How does a nanobody grip a helical surface where charged side chains lie among small hydrophobic ones? Covering the hydrophobic groups also takes water from their polar neighbours, which then need new partners. This is the problem posed by archaeal RNA polymerase subunit Rpb4. Every structure and binding outcome here comes from computation, with no laboratory test behind it.

Target: MCREEEKKERVEKQMGKPELLEKRPMLLVEVKLLLQKIKKDVGELNFRAQRTEEYLNAVGPLKKKDAEALKKALLELNIPRFKEAYAVKLVDVLPKTAKEVKLVLQGYPLTVSNDHLEAIAKTIRAALPEKKSAK

Starting binder: QVQLQESGGGLVQAGGSLRLSCAASGSIIDGHAATWYRQAPGKQREWVATMRSSGLAIYASSVEGRFTLSRDNAKNTVYLQMNSLKPEDTAVYYCNLGRGGTSYWGQGTQVTVSS

Co-folded model of the target and the binder:
Amino acid sequence: MCREEEKKERVEKQMGKPELLEKRPMLLVEVKLLLQKIKKDVGELNFRAQRTEEYLNAVGPLKKKDAEALKKALLELNIPRFKEAYAVKLVDVLPKTAKEVKLVLQGYPLTVSNDHLEAIAKTIRAALPEKKSAK
Amino acid sequence: QVQLQESGGGLVQAGGSLRLSCAASGSIIDGHAATWYRQAPGKQREWVATMRSSGLAIYASSVEGRFTLSRDNAKNTVYLQMNSLKPEDTAVYYCNLGRGGTSYWGQGTQVTVSS
Repeated sequence: MCREEEKKERVEKQMGKPELLEKRPMLLVEVKLLLQKIKKDVGELNFRAQRTEEYLNAVGPLKKKDAEALKKALLELNIPRFKEAYAVKLVDVLPKTAKEVKLVLQGYPLTVSNDHLEAIAKTIRAALPEKKSAK
Repeated sequence: QVQLQESGGGLVQAGGSLRLSCAASGSIIDGHAATWYRQAPGKQREWVATMRSSGLAIYASSVEGRFTLSRDNAKNTVYLQMNSLKPEDTAVYYCNLGRGGTSYWGQGTQVTVSS
């Protein structure tokens, strides 16, 4: 199941506005921020939107600025036939090795060289914040 | 419309060096991602290296440590310094510039590495 398609479906249902007729891929962090704005403006989310917000809070995607920078860095690799949707998926999943990148991209009609798989993985690793384990 | 001209190709012995240039006209290269590809006869086009709009570069494993990308904004030119050349590096080298989903290609420059 493609998480990107699921998140877009849920956001579109909550908003119900014609201004969102143009289909483009959204980062999970963008969905999170949009749900927070709707909740602030309307006071509550419907059931499905609330479940989506709970999921996004638990997953903890990259902050918007960092996610946008990573998406740009991936697109700027200039990989042939590499669509924005693929970059969004990679930013949302953050695969750290060439093998993991290959698995994430298997669902798309895209053949990526081993050099590009490693370049993607290297780009993602460079964008990850340094973590301290909180146990 | 951006126009790209590659230059600096030629014949060199294995172990030698060449510096390829990609000069742009019609737009400033600042803010563009610059990519070099190469294609040998009968083979698919192969990614060589990319310099992002930030100036940070990333290389294919076969050329890492031997090739270096650089940029001279004053001359509106991107360079590929190729050291320790091998016969396997023989190919036509193409420059590509990208910004905001728009991509421009040069016509290529031939690099031939003899043993």

Numbering runs sequentially along each chain, without an antibody scheme. The target offers Ala73, Glu76 and Leu77 on one helix, Asn78 in a loop, and Asp115, His116, Ala119, Lys122, Thr123 and Ala126 on another helix. Each design changes the reference, meaning the best binder so far.

Problem: Is the S103N variant predicted to be the better binder?

Solution: No, it is predicted to be worse. In CDR3, Ser103 has no steady contact, and asparagine only grazes the target's Asn78. Elsewhere, new hydrogen bonds form, but the binder's Trp47 and Arg52 lose contacts, which may cost more.

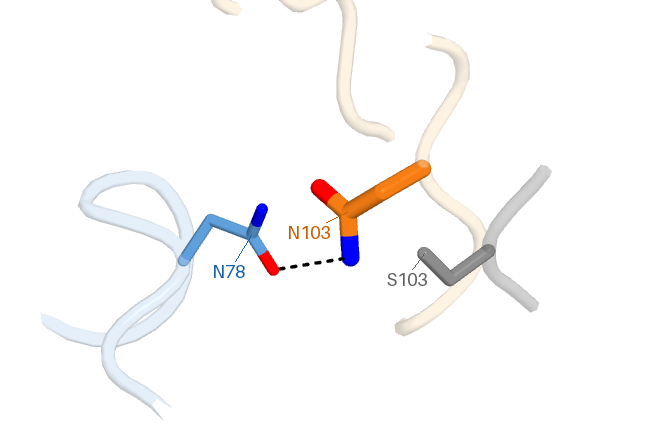
S103N near target Asn78, with the old side chain gray, the new one orange and target residues blue. The close-ups each come from a single predicted structure, whose polar contacts are dashed; only those that persist from model to model count as bonds in the text.

Problem: What does T50L do to complex formation?

Solution: It is predicted to be strongly disfavoured. Thr50, in CDR2, rests against the target's Leu77 and hydrogen-bonds to its backbone. Leucine is bulkier and lacks the hydroxyl, either of which could explain why no reliable complex emerges.

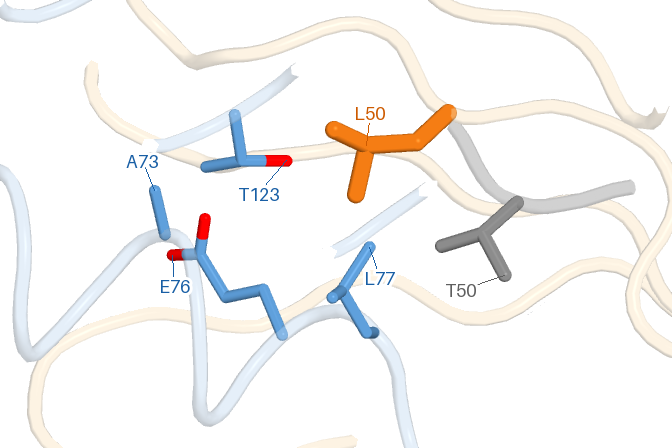
T50L with target Ala73, Glu76, Leu77 and Thr123.

Problem: How does a design with T50I, S53F and N96S compare with the reference?

Solution: It probably falls far short, and its placement is uncertain. Binder positions 50 and 53 lose hydroxyls facing the target's Leu77 and Glu76, while 96 loses the amide that meets Asn78. Any of these could matter.

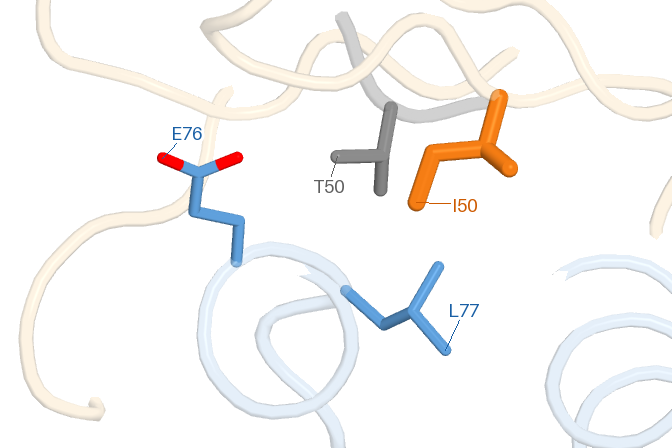
T50I beside target Glu76 and Leu77.

Problem: If the reference acquires A33L, T50P and R52E, which way does binding move?

Solution: Sharply downward, most likely, with no dependable pose. The binder's Ala33 and Arg52 both lie against the target's Glu76, so the changes plausibly crowd that acid and confront it with a like charge. Proline also removes the hydroxyl at 50.

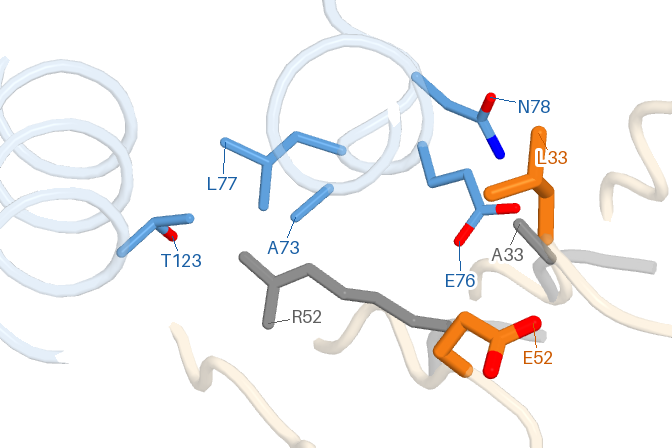
R52E and A33L laid onto the earlier pose, near target Ala73, Glu76 and Thr123.

Problem: Does the S53T variant gain or lose affinity?

Solution: It gains predicted affinity and becomes the reference. Like serine, threonine hydrogen-bonds to the target's Glu76 through backbone and side chain, but it also packs against that residue. The extra methyl seems to add contact without sacrificing polar pairing. The backbone of binder Ala33 also reaches the target's Asn78.

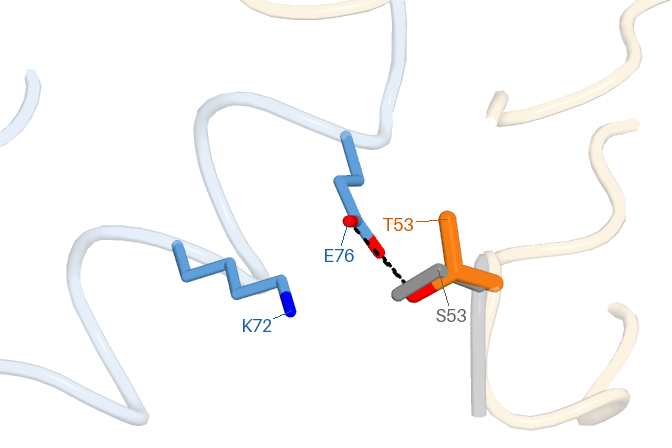
S53T with target Lys72 and Glu76.

Problem: A33P, R52K and T53I: keep or toss?

Solution: Toss; predicted binding worsens greatly, and no trustworthy pose remains. Proline lacks the backbone NH of the binder's Ala33, lysine cannot reproduce arginine's hydrogen-bonding geometry, and isoleucine has no hydroxyl for the target's Glu76. Their effects cannot be separated.

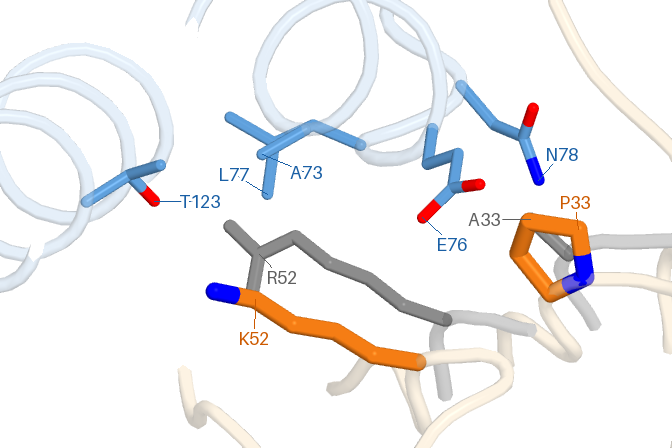
R52K and A33P near target Ala73, Glu76 and Asn78.

Problem: Is a variant with D30S, R52V and A57I predicted to bind better?

Solution: Yes, and it becomes the reference. Val52 gives up arginine's hydrogen bonds but still presses on the target's Ala73 and Glu76. Binder positions 30 and 57 make no steady contact before or after. The pose shifts, trading hydrogen bonds at the target's Asn78 for framework contacts from Tyr37 to His116 and from Trp47 to Asp115 and Glu118. A compact residue at 52 may permit this reseating, though no change is tested alone.

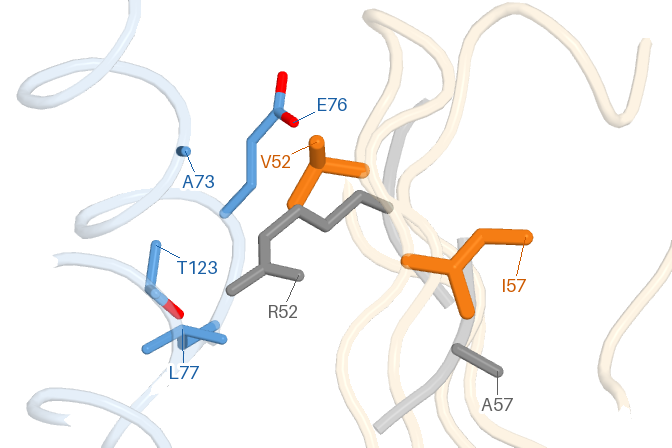
R52V and A57I with target Ala73, Glu76, Leu77 and Thr123.

Problem: What do T50F, V52W, Y59E and G98Y do to complex formation?

Solution: It is predicted to be heavily disfavoured. The new aromatic rings all touch the target, and the backbone of binder Glu59 bonds to the target's Lys122. However, the binder's Tyr37 loses His116 and its Ile58 loses Thr123. Added bulk may disturb the fit, so new contacts need not mean improvement.

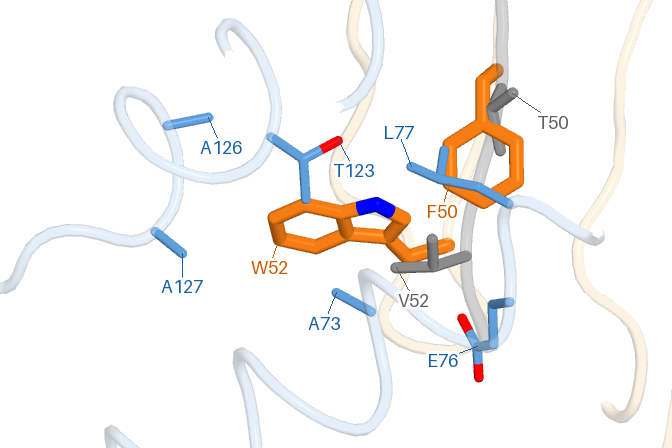
V52W and T50F with target Ala73, Glu76, Leu77 and Thr123.

Problem: How does a design with A33I, L56D, I58F and G101D measure up?

Solution: It probably underperforms the reference badly, and finds no convincing pose. The binder's Leu56 and Ile58 cover the target's helix from Ala119 to Ala126. A charge and a large ring may suit that patch poorly, although the changes at 33 and 101 could contribute.

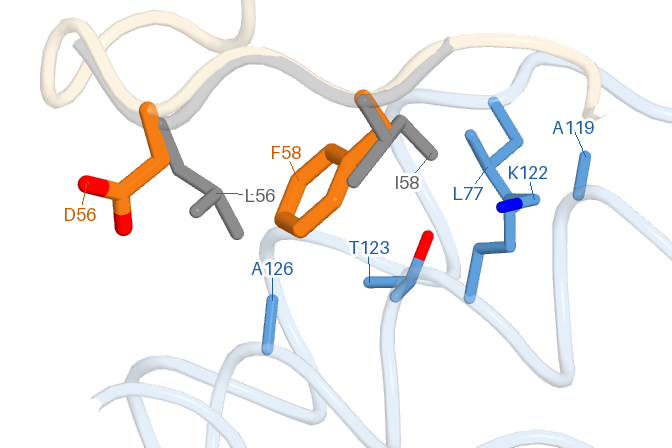
I58F and L56D laid onto the earlier pose, near target Ala119, Lys122, Thr123 and Ala126.

Problem: If the present reference acquires S103N, where does binding go?

Solution: Probably nowhere, and the reference stands. Unlike serine, asparagine now touches and hydrogen-bonds to the target's Asn78. The bond may merely repay the cost of displacing water. Notice that the same change fares differently on a different background.

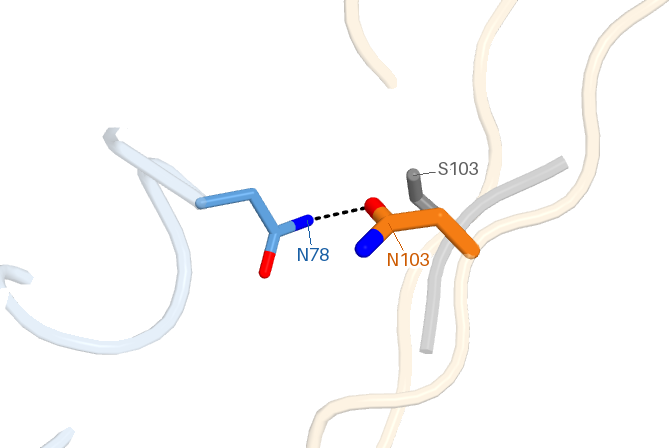
S103N beside target Asn78.

Problem: Does a variant with A33Y, V52K, T53K and R99T gain or lose affinity?

Solution: It is predicted to lose a great deal, with no credible complex. Lysines might seem natural partners for the target's Glu76, but they and the tyrosine replace small residues fitted closely around it. Crowding is a plausible cause.

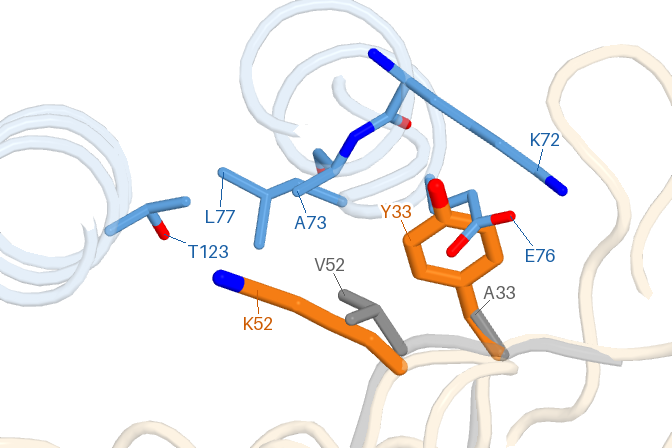
V52K and A33Y laid onto the earlier pose, near target Lys72, Ala73 and Glu76.

Problem: T53Y: keep or toss?

Solution: Toss; modelled binding is far worse, and the pose becomes unreliable. Tyrosine has a hydroxyl too, but carries it beyond a large ring, probably too far out to meet the target's Glu76 as threonine does.

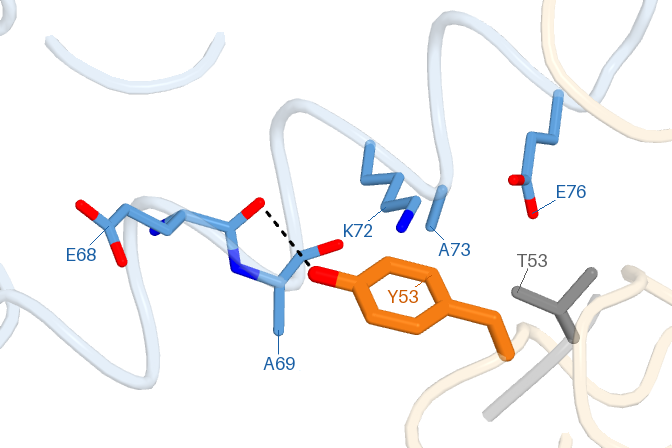
T53Y with target Ala69, Lys72, Ala73 and Glu76.

Problem: Is a variant with T53V, L56T, Y59W and G98L predicted to bind better?

Solution: No, it is predicted to be much worse. Valine keeps threonine's packing and backbone bond to the target's Glu76, but loses the side-chain bond. Binder positions 56 and 59 lose touch with the target, while Leu98 reaches Glu76. The result fits a role for the hydroxyl at 53 without isolating it.

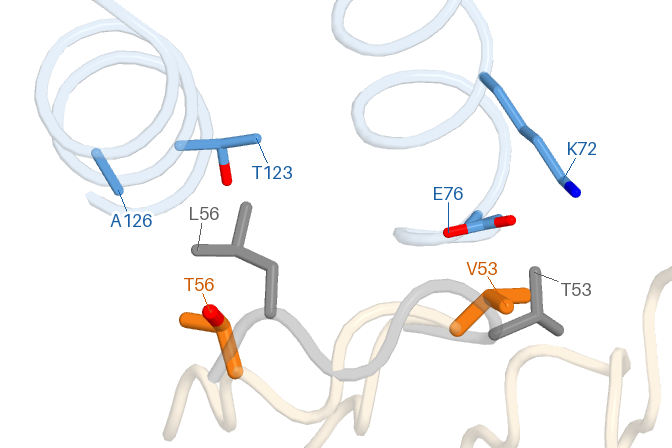
T53V and L56T with target Lys72, Glu76, Thr123 and Ala126.

Problem: What do V52I, L56A, N96M and G98M do to complex formation?

Solution: It is predicted to be disfavoured. The binder's methionines lie against the target's Asn78, but Ile52 loses Glu76 and Ala56 no longer reaches Ala126. Hydrophobic contact with a polar loop may be poor compensation.

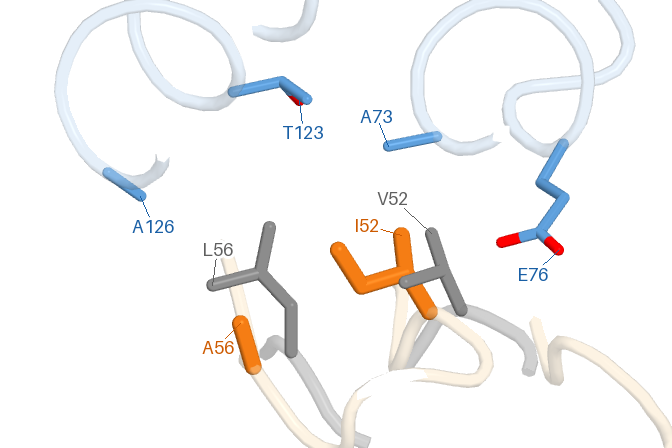
V52I and L56A with target Ala73, Glu76, Thr123 and Ala126.

Problem: How does a design with V52G, T53S, L56V and G101I compare with the reference?

Solution: It probably does far worse, and cannot be placed with confidence. Besides enlarging CDR3 position 101, it trims CDR2 side chains that touch the target's Ala73, Glu76 and Ala126. Too little bulk may be harmful as well.

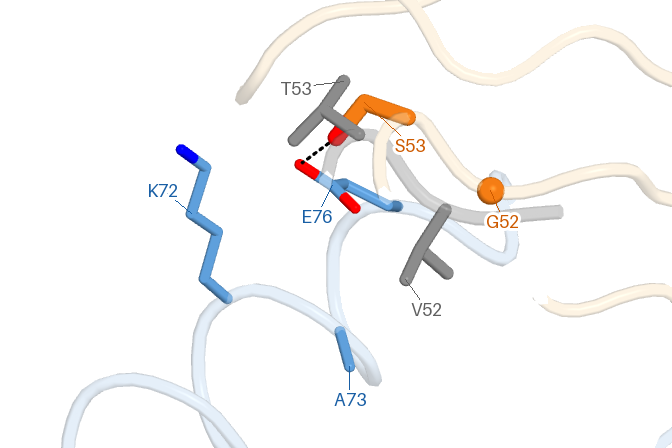
T53S and V52G with target Lys72, Ala73 and Glu76.

Problem: If the reference acquires S54A, I58H, G98N and S103N, which way does binding move?

Solution: Upward, most likely, making this the reference. His58 keeps isoleucine's contact with the target's Ala119 and Lys122, reaches Leu77 and hydrogen-bonds to Thr123. A polar ring suits such mixed surroundings. As the pose shifts, the binder's Asn103 and Tyr37 bond to the target's Asn78; binder Asn98 only brushes the surface, and Ala54 has no steady contact. S103N alone left predicted binding unchanged, so the gain seems to need at least one of its companions.

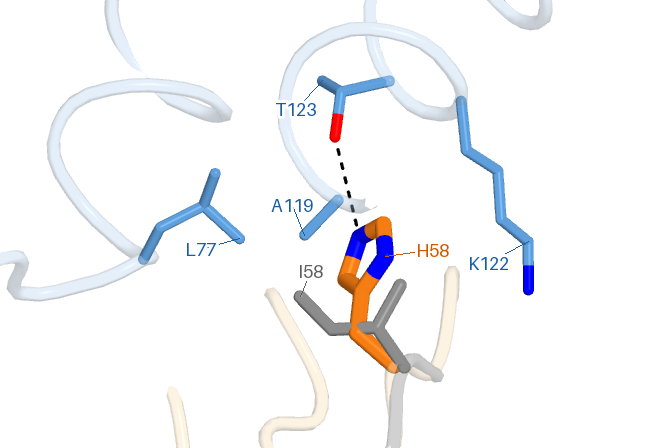
I58H, with the old binder laid onto the new pose, among target Leu77, Ala119, Lys122 and Thr123.

This last design is the best overall, with a confidently modelled interface and far better predicted binding than the start.

Final binder: QVQLQESGGGLVQAGGSLRLSCAASGSIISGHAATWYRQAPGKQREWVATMVTAGLIHYASSVEGRFTLSRDNAKNTVYLQMNSLKPEDTAVYYCNLNRGGTNYWGQGTQVTVSS

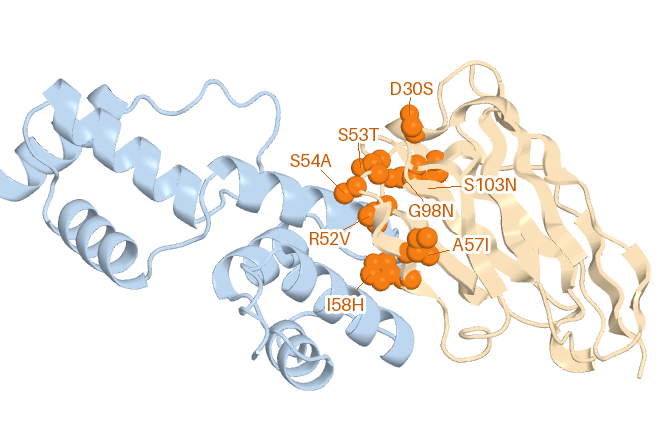
The final complex, target pale blue and binder pale orange, with side chains that differ from the start as orange spheres.

What, then, does this target want? Around its Glu76, the predictions favour compact binder residues: Ala33, Val52 and especially Thr53, which combines a short hydroxyl with packing. Along its Ala119 to Thr123 stretch, they favour hydrophobic Leu56 and a residue such as His58 that can both pack and hydrogen-bond. The framework's Trp47 covers the target's Asp115 and His116, Ser61 bonds to Asp115, and polar Tyr37 and Asn103 meet Asn78.

The predictions argue against replacing the binder's Thr50, putting large rings or long charged chains at 33 or 53, and trimming Leu56. Of these warnings, only T50L and T53Y rest on single changes; the others are inferred from combinations.